The site on the staphylococcal regulatory protein MsaA posed a problem of mixed chemistry. Its strands offered backbone groups in need of hydrogen-bond partners, while nonpolar and aromatic side chains lay among charged ones. A binder had to cover the greasy surface without stranding the polar groups.

Target sequence: NIVEKYQYKDFDDMFKHYQQLINQCKVQFDNYVTGKYNIYEFYNNCDMNYCEDCEEDLQIFYSFIVLQNNEVYYKLPIID

Starting binder, a 93-residue minibinder: GPPEGEKETVPLTLEELSKFTINALEELIDHAEWMLKNEGKKMSKKFRKAAEEFLELLQEALEEKRRSGADRDAEAKAGKSDFSVITPMPAAN

Structure prediction before any mutation:
Amino acid sequence: NIVEKYQYKDFDDMFKHYQQLINQCKVQFDNYVTGKYNIYEFYNNCDMNYCEDCEEDLQIFYSFIVLQNNEVYYKLPIID
Amino acid sequence: GPPEGEKETVPLTLEELSKFTINALEELIDHAEWMLKNEGKKMSKKFRKAAEEFLELLQEALEEKRRSGADRDAEAKAGKSDFSVITPMPAAN
């Protein structure tokens, strides 16, 4: 199991990149949901998809969690 | 613009999870439980198992920090006022 991590010096740099990541995923995935803490969870339907590492079950969930000082940051505005 | 070239791939281990504060671990656990409860029917069997394993790791990390007296919050604070974005759900390989 691995995690991709990006680091930023301030909120503005983080949020600009965060918006880009979310908007890219809105194009690439069939569905998304915002969870209890406004955390986006992107997923494809449970059919064949473009996951190169999956053999039997090609479903992918992809999420983004923002941290400030190693605490979950919930005060993100909604991404249109 | 944003420092997009600073992407890092880290293993999802107890050592890495121990860097979070107790509050962050509690909130991540709450989120993972919410996903399993509310979105579990949409998850494949393989992905649901991975999510359950992640939840178990979070719980184990939280228990360890509580046993150790949670003084590691001072170490996490030494990371200062930095922001990060992580993708905590591993690819289901």
């Amino acid at each position: 199991n691995i995690v991709e991590k990006y680091q930023y010096k301030d909120f503005d740099d983080m949020f600009k990149h965060y918006q880009q990541l979310i908007n890219q995923c809105k194009v690439q995935f069939d569905n998304y949901v915002t969870g209890k803490y406004n955390i986006y969870e992107f997923y494809n339907n449970c059919d064949m998809n473009y996951c190169e590492d999956c053999e039997e079950d090609l479903q992918i969930f992809y999420s983004f969690i923002v941290l400030q000082n190693n605490e979950v940051y919930y005060k993100l505005p909604i991404i249109d | 613009g944003p420092p997009e070239g600073e992407k890092e791939t880290v293993p999802l281990t107890l050592e890495e999870l121990s860097k979070f504060t107790i509050n962050a671990l509690e909130e991540l656990i709450d989120h993972a439980e919410w996903m399993l409860k509310n979105e579990g029917k949409k998850m494949s069997k393989k992905f649901r198992k991975a999510a359950e394993e992640f939840l178990e790791l979070l719980q184990e990390a939280l228990e360890e920090k509580r046993r150790s007296g949670a003084d590691r919050d001072a170490e996490a604070k030494a990371g200062k006022s930095d922001f990060s974005v992580i993708t905590p759900m591993p690819a289901a390989n």

This binder paired two strands with the target's strands and laid its second helix across the neighboring surface. Each step made one change to the template, meaning the best design so far. Structures and binding outcomes alike were in silico predictions, not measurements.

## Step 1: I86L

In the binder's second strand, I86 touched target V3, K5, I65 and L67 and paired with the I65 backbone. I86L left predicted affinity essentially unchanged. Leucine lost the packing against I65 but kept the rest, suggesting some latitude in side-chain shape.

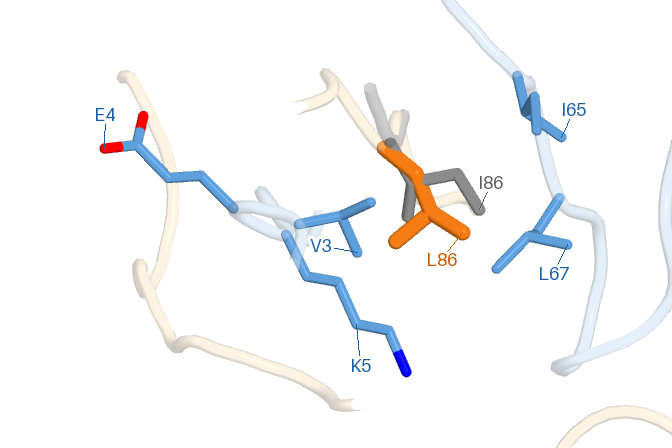
I86L beside target V3, K5, I65 and L67, with the old side chain gray, the new one orange and target residues blue. The close-ups each come from a single predicted structure, whose polar contacts are dashed; the text follows the consensus of the predictions, so the two can differ.

## Step 2: E39Q

E39Q removed a charge from the second helix, where the glutamate rested on target V33. The predicted effect was neutral. Glutamine kept that contact and reached target F61, so the packing probably did not depend on charge.

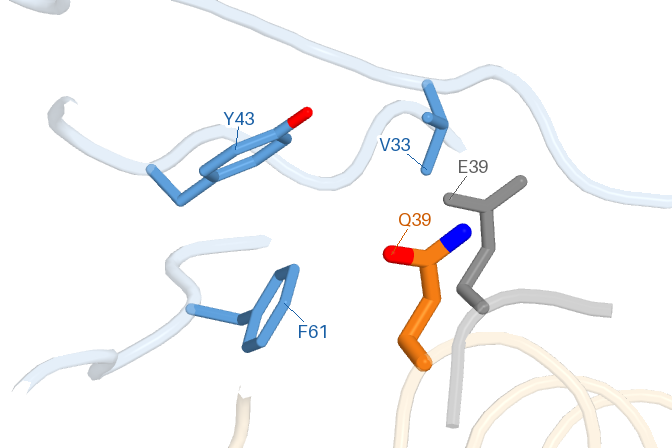
E39Q with target V33, Y43 and F61.

## Step 3: P3K

P3, in the binder's N-terminal loop, had no lasting contact with the target. P3K brought neither a predicted gain nor a loss. Lysine only grazed target Q7, apparently too peripheral to matter.

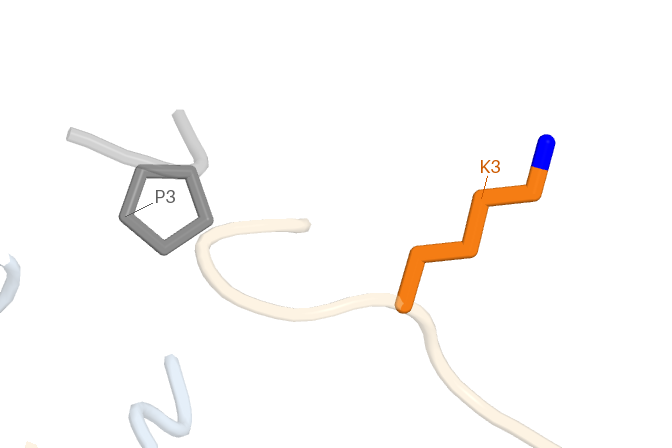
P3K, with the old binder overlaid on the new pose and no target residue close enough to draw.

## Step 4: H31R

H31, in the second helix, lay against target I39 and E41 and hydrogen-bonded to E41. H31R was predicted to destabilize the complex and was discarded. The variant could not be placed reliably on the target, leaving its contacts unknown. Arginine can pair with glutamate, but its length may have been a poor match for a space that suited a compact ring.

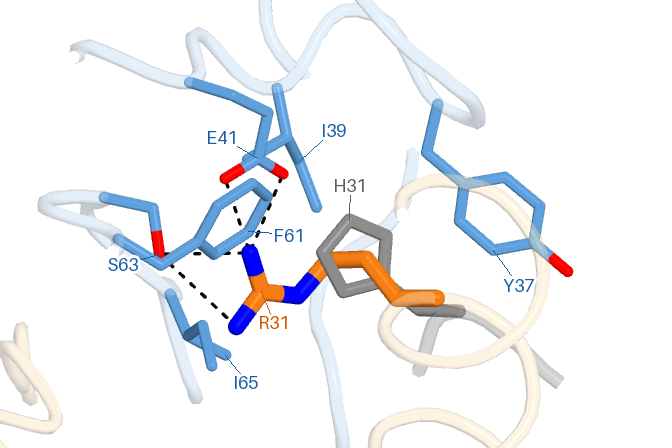
H31R with target Y37, I39, E41, F61, S63 and I65.

## Step 5: K80T

K80T altered the loop before the binder's second strand, where K80 made a backbone hydrogen bond with target N69. The variant performed like the template in silico. Threonine merely brushed N69, suggesting that this bond contributed little.

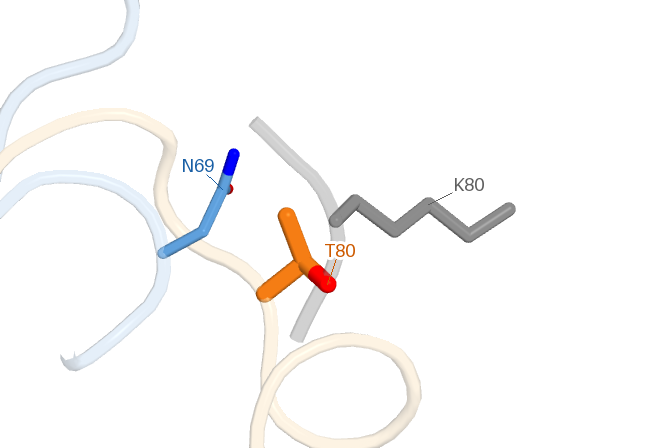
K80T with target N69.

## Step 6: K7R

Just before the binder's first strand, K7 leaned on target E4 and Y6. With K7R, predicted affinity held steady. Arginine lost E4 but hydrogen-bonded to Y6 while still packing against it, plausibly an even trade.

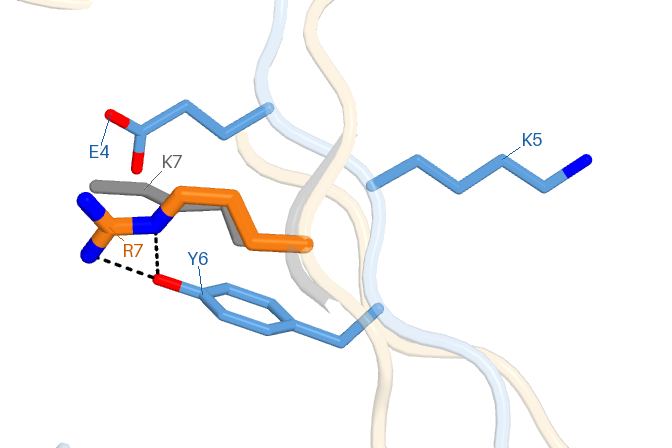
K7R with target E4, K5 and Y6.

## Step 7: E27K

E27K reversed a charge in the second helix, where E27 touched target V72. The predicted gain was large, and the variant became the template. Lysine kept V72 and also lay against target Y37 and Y74. Nearby, binder T21 and N23 gained hydrogen bonds to target E71, and binder H31 gained one to the backbone of target K36.

Lysine's methylene chain can cover nonpolar surface, and aromatic faces generally welcome a cation more than a carboxylate. Removing a negative charge may also have eased the approach to this acidic target, although K27 formed no salt bridge.

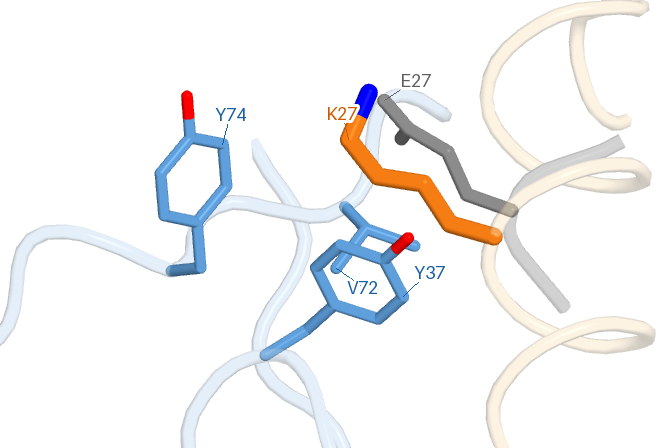
E27K with target Y37, V72 and Y74.

## Step 8: A91P

In the binder's C-terminal tail, A91 touched target N1 and made a backbone hydrogen bond with it. A91P had no appreciable predicted effect. Proline settled against target I60 and Y62 instead, as though the tail had alternative resting places of similar worth.

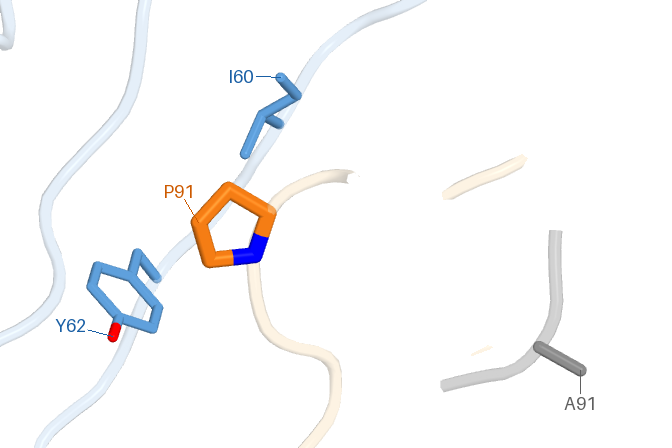
A91P with target I60 and Y62, the old binder overlaid on the new pose.

## Step 9: N93G

N93G removed the side chain of the binder's last residue, which had no persistent partner on the target. Predicted affinity stayed level. Glycine found no partner either, consistent with a free chain end.

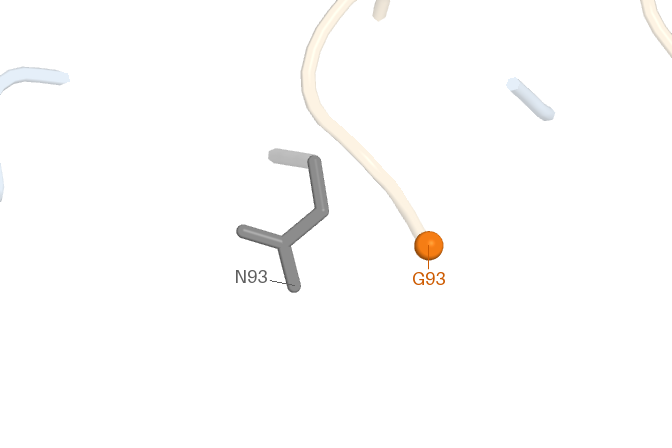
N93G, with the old binder overlaid on the new pose and no target residue near enough to show.

## Step 10: F83N

F83, in the binder's second strand, paired with the backbone of target Y8 and nestled among target Y8, D10, F11, M14, Q68 and Y73. F83N underperformed the template in silico and was dropped. Asparagine only skimmed target Y8, K9, D10 and L67, and the backbone pairing disappeared. A small polar amide probably could not fill this largely aromatic pocket or hold the strand in place there.

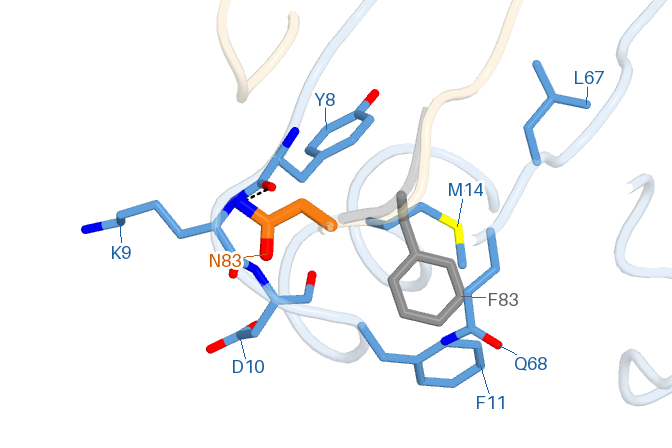
F83N with target Y8, K9, D10, F11, M14, L67 and Q68.

## Step 11: E6Q

E6Q neutralized a residue in the binder's N-terminal loop that made only glancing contact with target K5, Y6 and Q7. The predicted effect was negligible. Q6 paired with the backbone of target Q7, but that bond had also appeared in variants retaining glutamate, so it evidently did not require the new side chain.

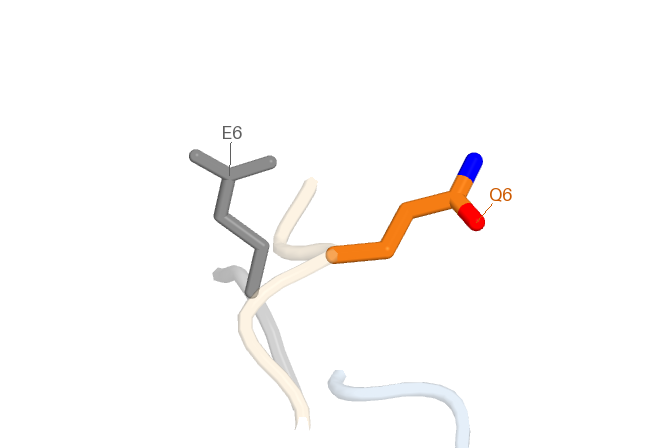
E6Q, with no target residue close enough to draw.

## Step 12: D30A

D30, in the second helix, touched target K36 and Y37, forming a salt bridge with the former and a hydrogen bond with the latter. D30A was predicted neither to stabilize nor to destabilize the complex. Alanine retained only the packing against K36. The polar bonds may have done little more than repay the cost of displacing water.

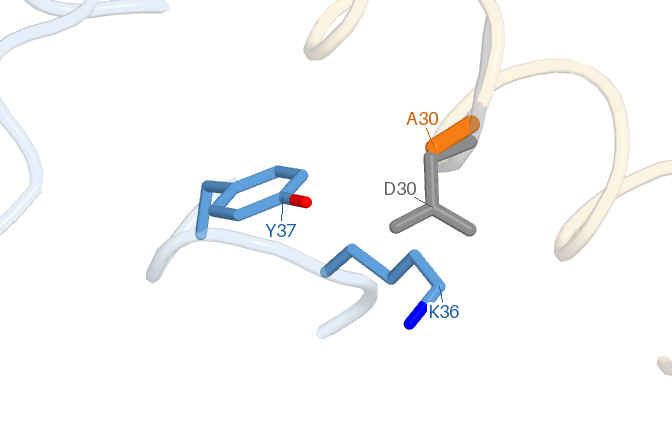
D30A with target K36 and Y37.

## Step 13: L28F

L28F enlarged a side chain of the second helix that sat on target I65 and V72. Predicted affinity was about the same. Phenylalanine kept both partners and added target L67, so the patch seemed to have room for a ring without rewarding it.

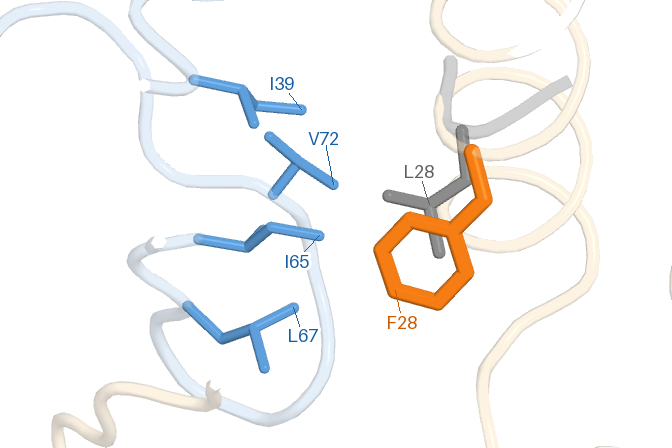
L28F with target I39, I65, L67 and V72.

## Step 14: A78E

A78, in the loop before the binder's second strand, had no regular contact with the target. A78E matched the template in silico. The glutamate likewise stayed unengaged, presumably keeping its charge in water.

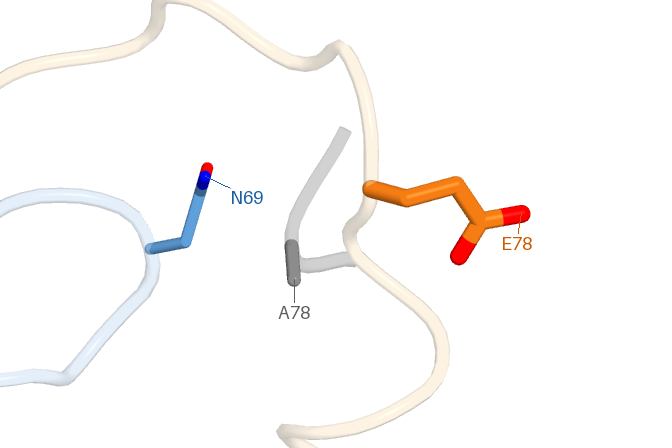
A78E with target N69.

## Step 15: D30W

D30W put a bulky ring in place of the helical aspartate that bonded to target K36 and Y37. No clear predicted gain or loss followed. Tryptophan lay against both residues without the polar bonds. Since alanine had fared similarly, neither size nor charge appeared decisive here.

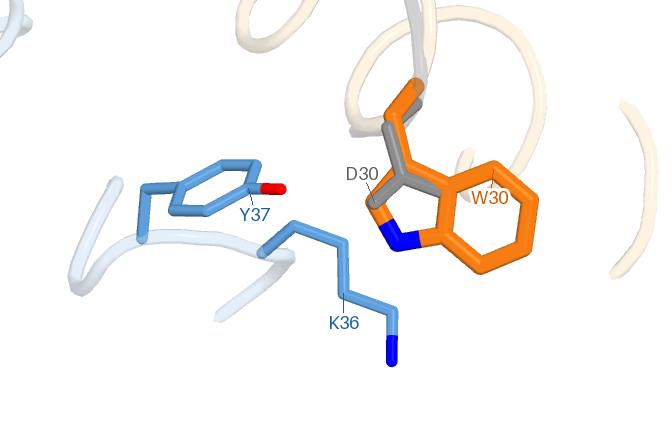
D30W with target K36 and Y37.

## Step 16: T87I

T87, in the binder's second strand, touched target S63 and F64 and paired with the backbone of target E4, to which its hydroxyl also bonded. T87I was predicted to stabilize the complex and joined E27K in the template. Isoleucine gave up the hydroxyl bond, kept the backbone pairing and packed against target Y62 and F64, while binder P90 gained a backbone hydrogen bond with target N1. The change preserved the β-branching that favors strands, and a hydrocarbon probably suited the aromatic neighbors better than a hydroxyl.

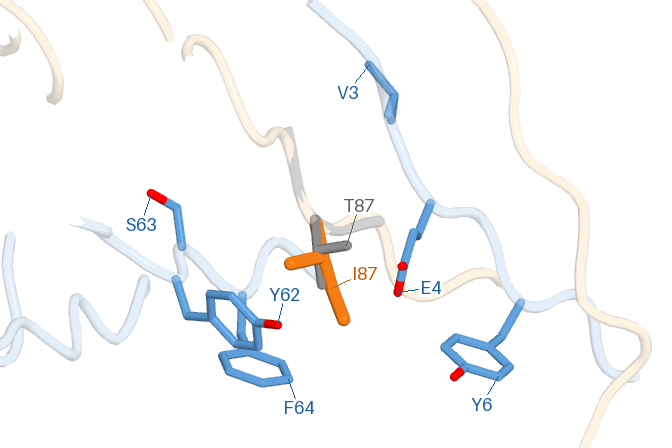
T87I with target V3, E4, Y6, Y62, S63 and F64.

## Step 17: M89I

Farther along that strand, M89 paired with the backbone of target I2 and touched target I2, E4 and Y62. The predicted effect of M89I was positive, and the change was carried forward. Isoleucine had the same partners, so its contacts alone did not explain the result. Its stiffer, β-branched side chain may have steadied the strand. Elsewhere, binder I87 reached target E4, and binder E16 formed a salt bridge with target K5, although the like charge of binder K19 also approached K5.

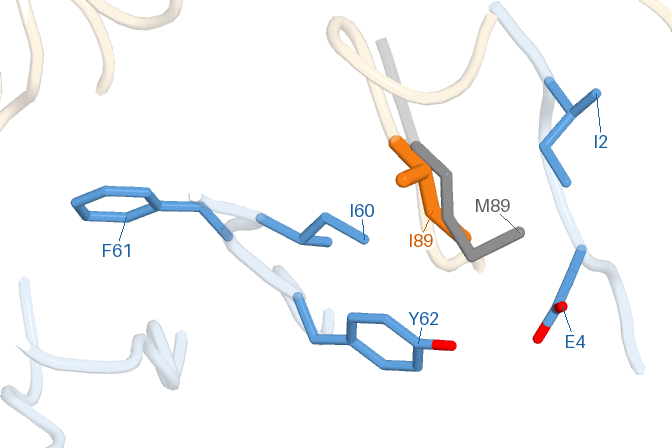
M89I with target I2, E4, I60, F61 and Y62.

## Step 18: K46H

K46, in the binder's third helix, formed a salt bridge with target E56. K46H made little difference to predicted affinity, and the template was retained. Histidine rested against target D57 instead, suggesting that the bridge was dispensable.

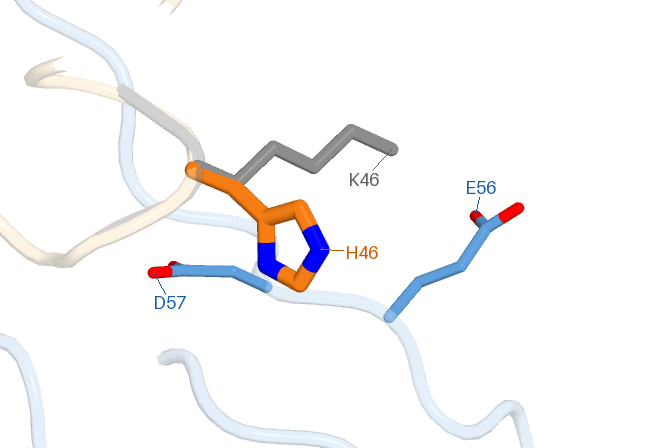
K46H with target E56 and D57.

## The design and its site

The best design combined E27K, T87I and M89I. It outperformed the starting binder in silico by a wide margin, and its interface was modelled with confidence.

Final sequence: GPPEGEKETVPLTLEELSKFTINALEKLIDHAEWMLKNEGKKMSKKFRKAAEEFLELLQEALEEKRRSGADRDAEAKAGKSDFSVIIPIPAAN

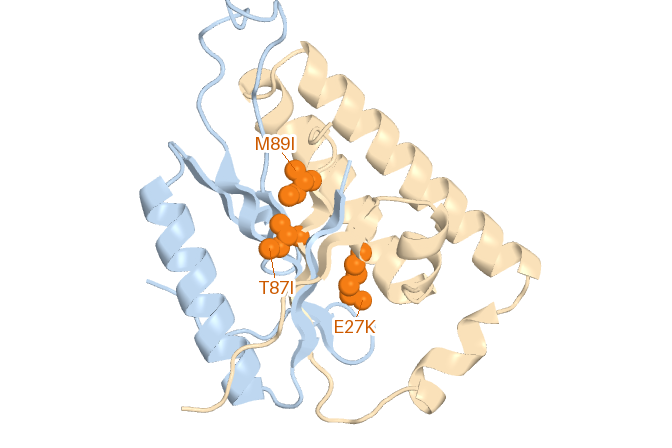
The final complex, with the target pale blue, the binder pale orange and the side chains that differ from the start as orange spheres.

The predictions favored a binder that paired its backbone with the target's strands and matched its side chains to the surface alongside. Binder positions 83 to 89 formed the main strand of this interface. They did best with an aromatic ring at 83, in the pocket around target F11, M14 and Y73, and with nonpolar, β-branched isoleucine at 87 and 89, beside target Y62. Position 86 accepted either isoleucine or leucine.

On the second helix, the predictions favored lysine at 27, against target Y37, V72 and Y74, and the compact histidine at 31, beside target I39 and E41. Either leucine or phenylalanine served at 28.

The choices to avoid, on these predictions, were glutamate at 27, arginine at 31 and a small polar residue such as asparagine at 83. Changes near the chain ends or to the salt bridges at 30 and 46 offered little, and an added contact did not by itself mean higher predicted affinity.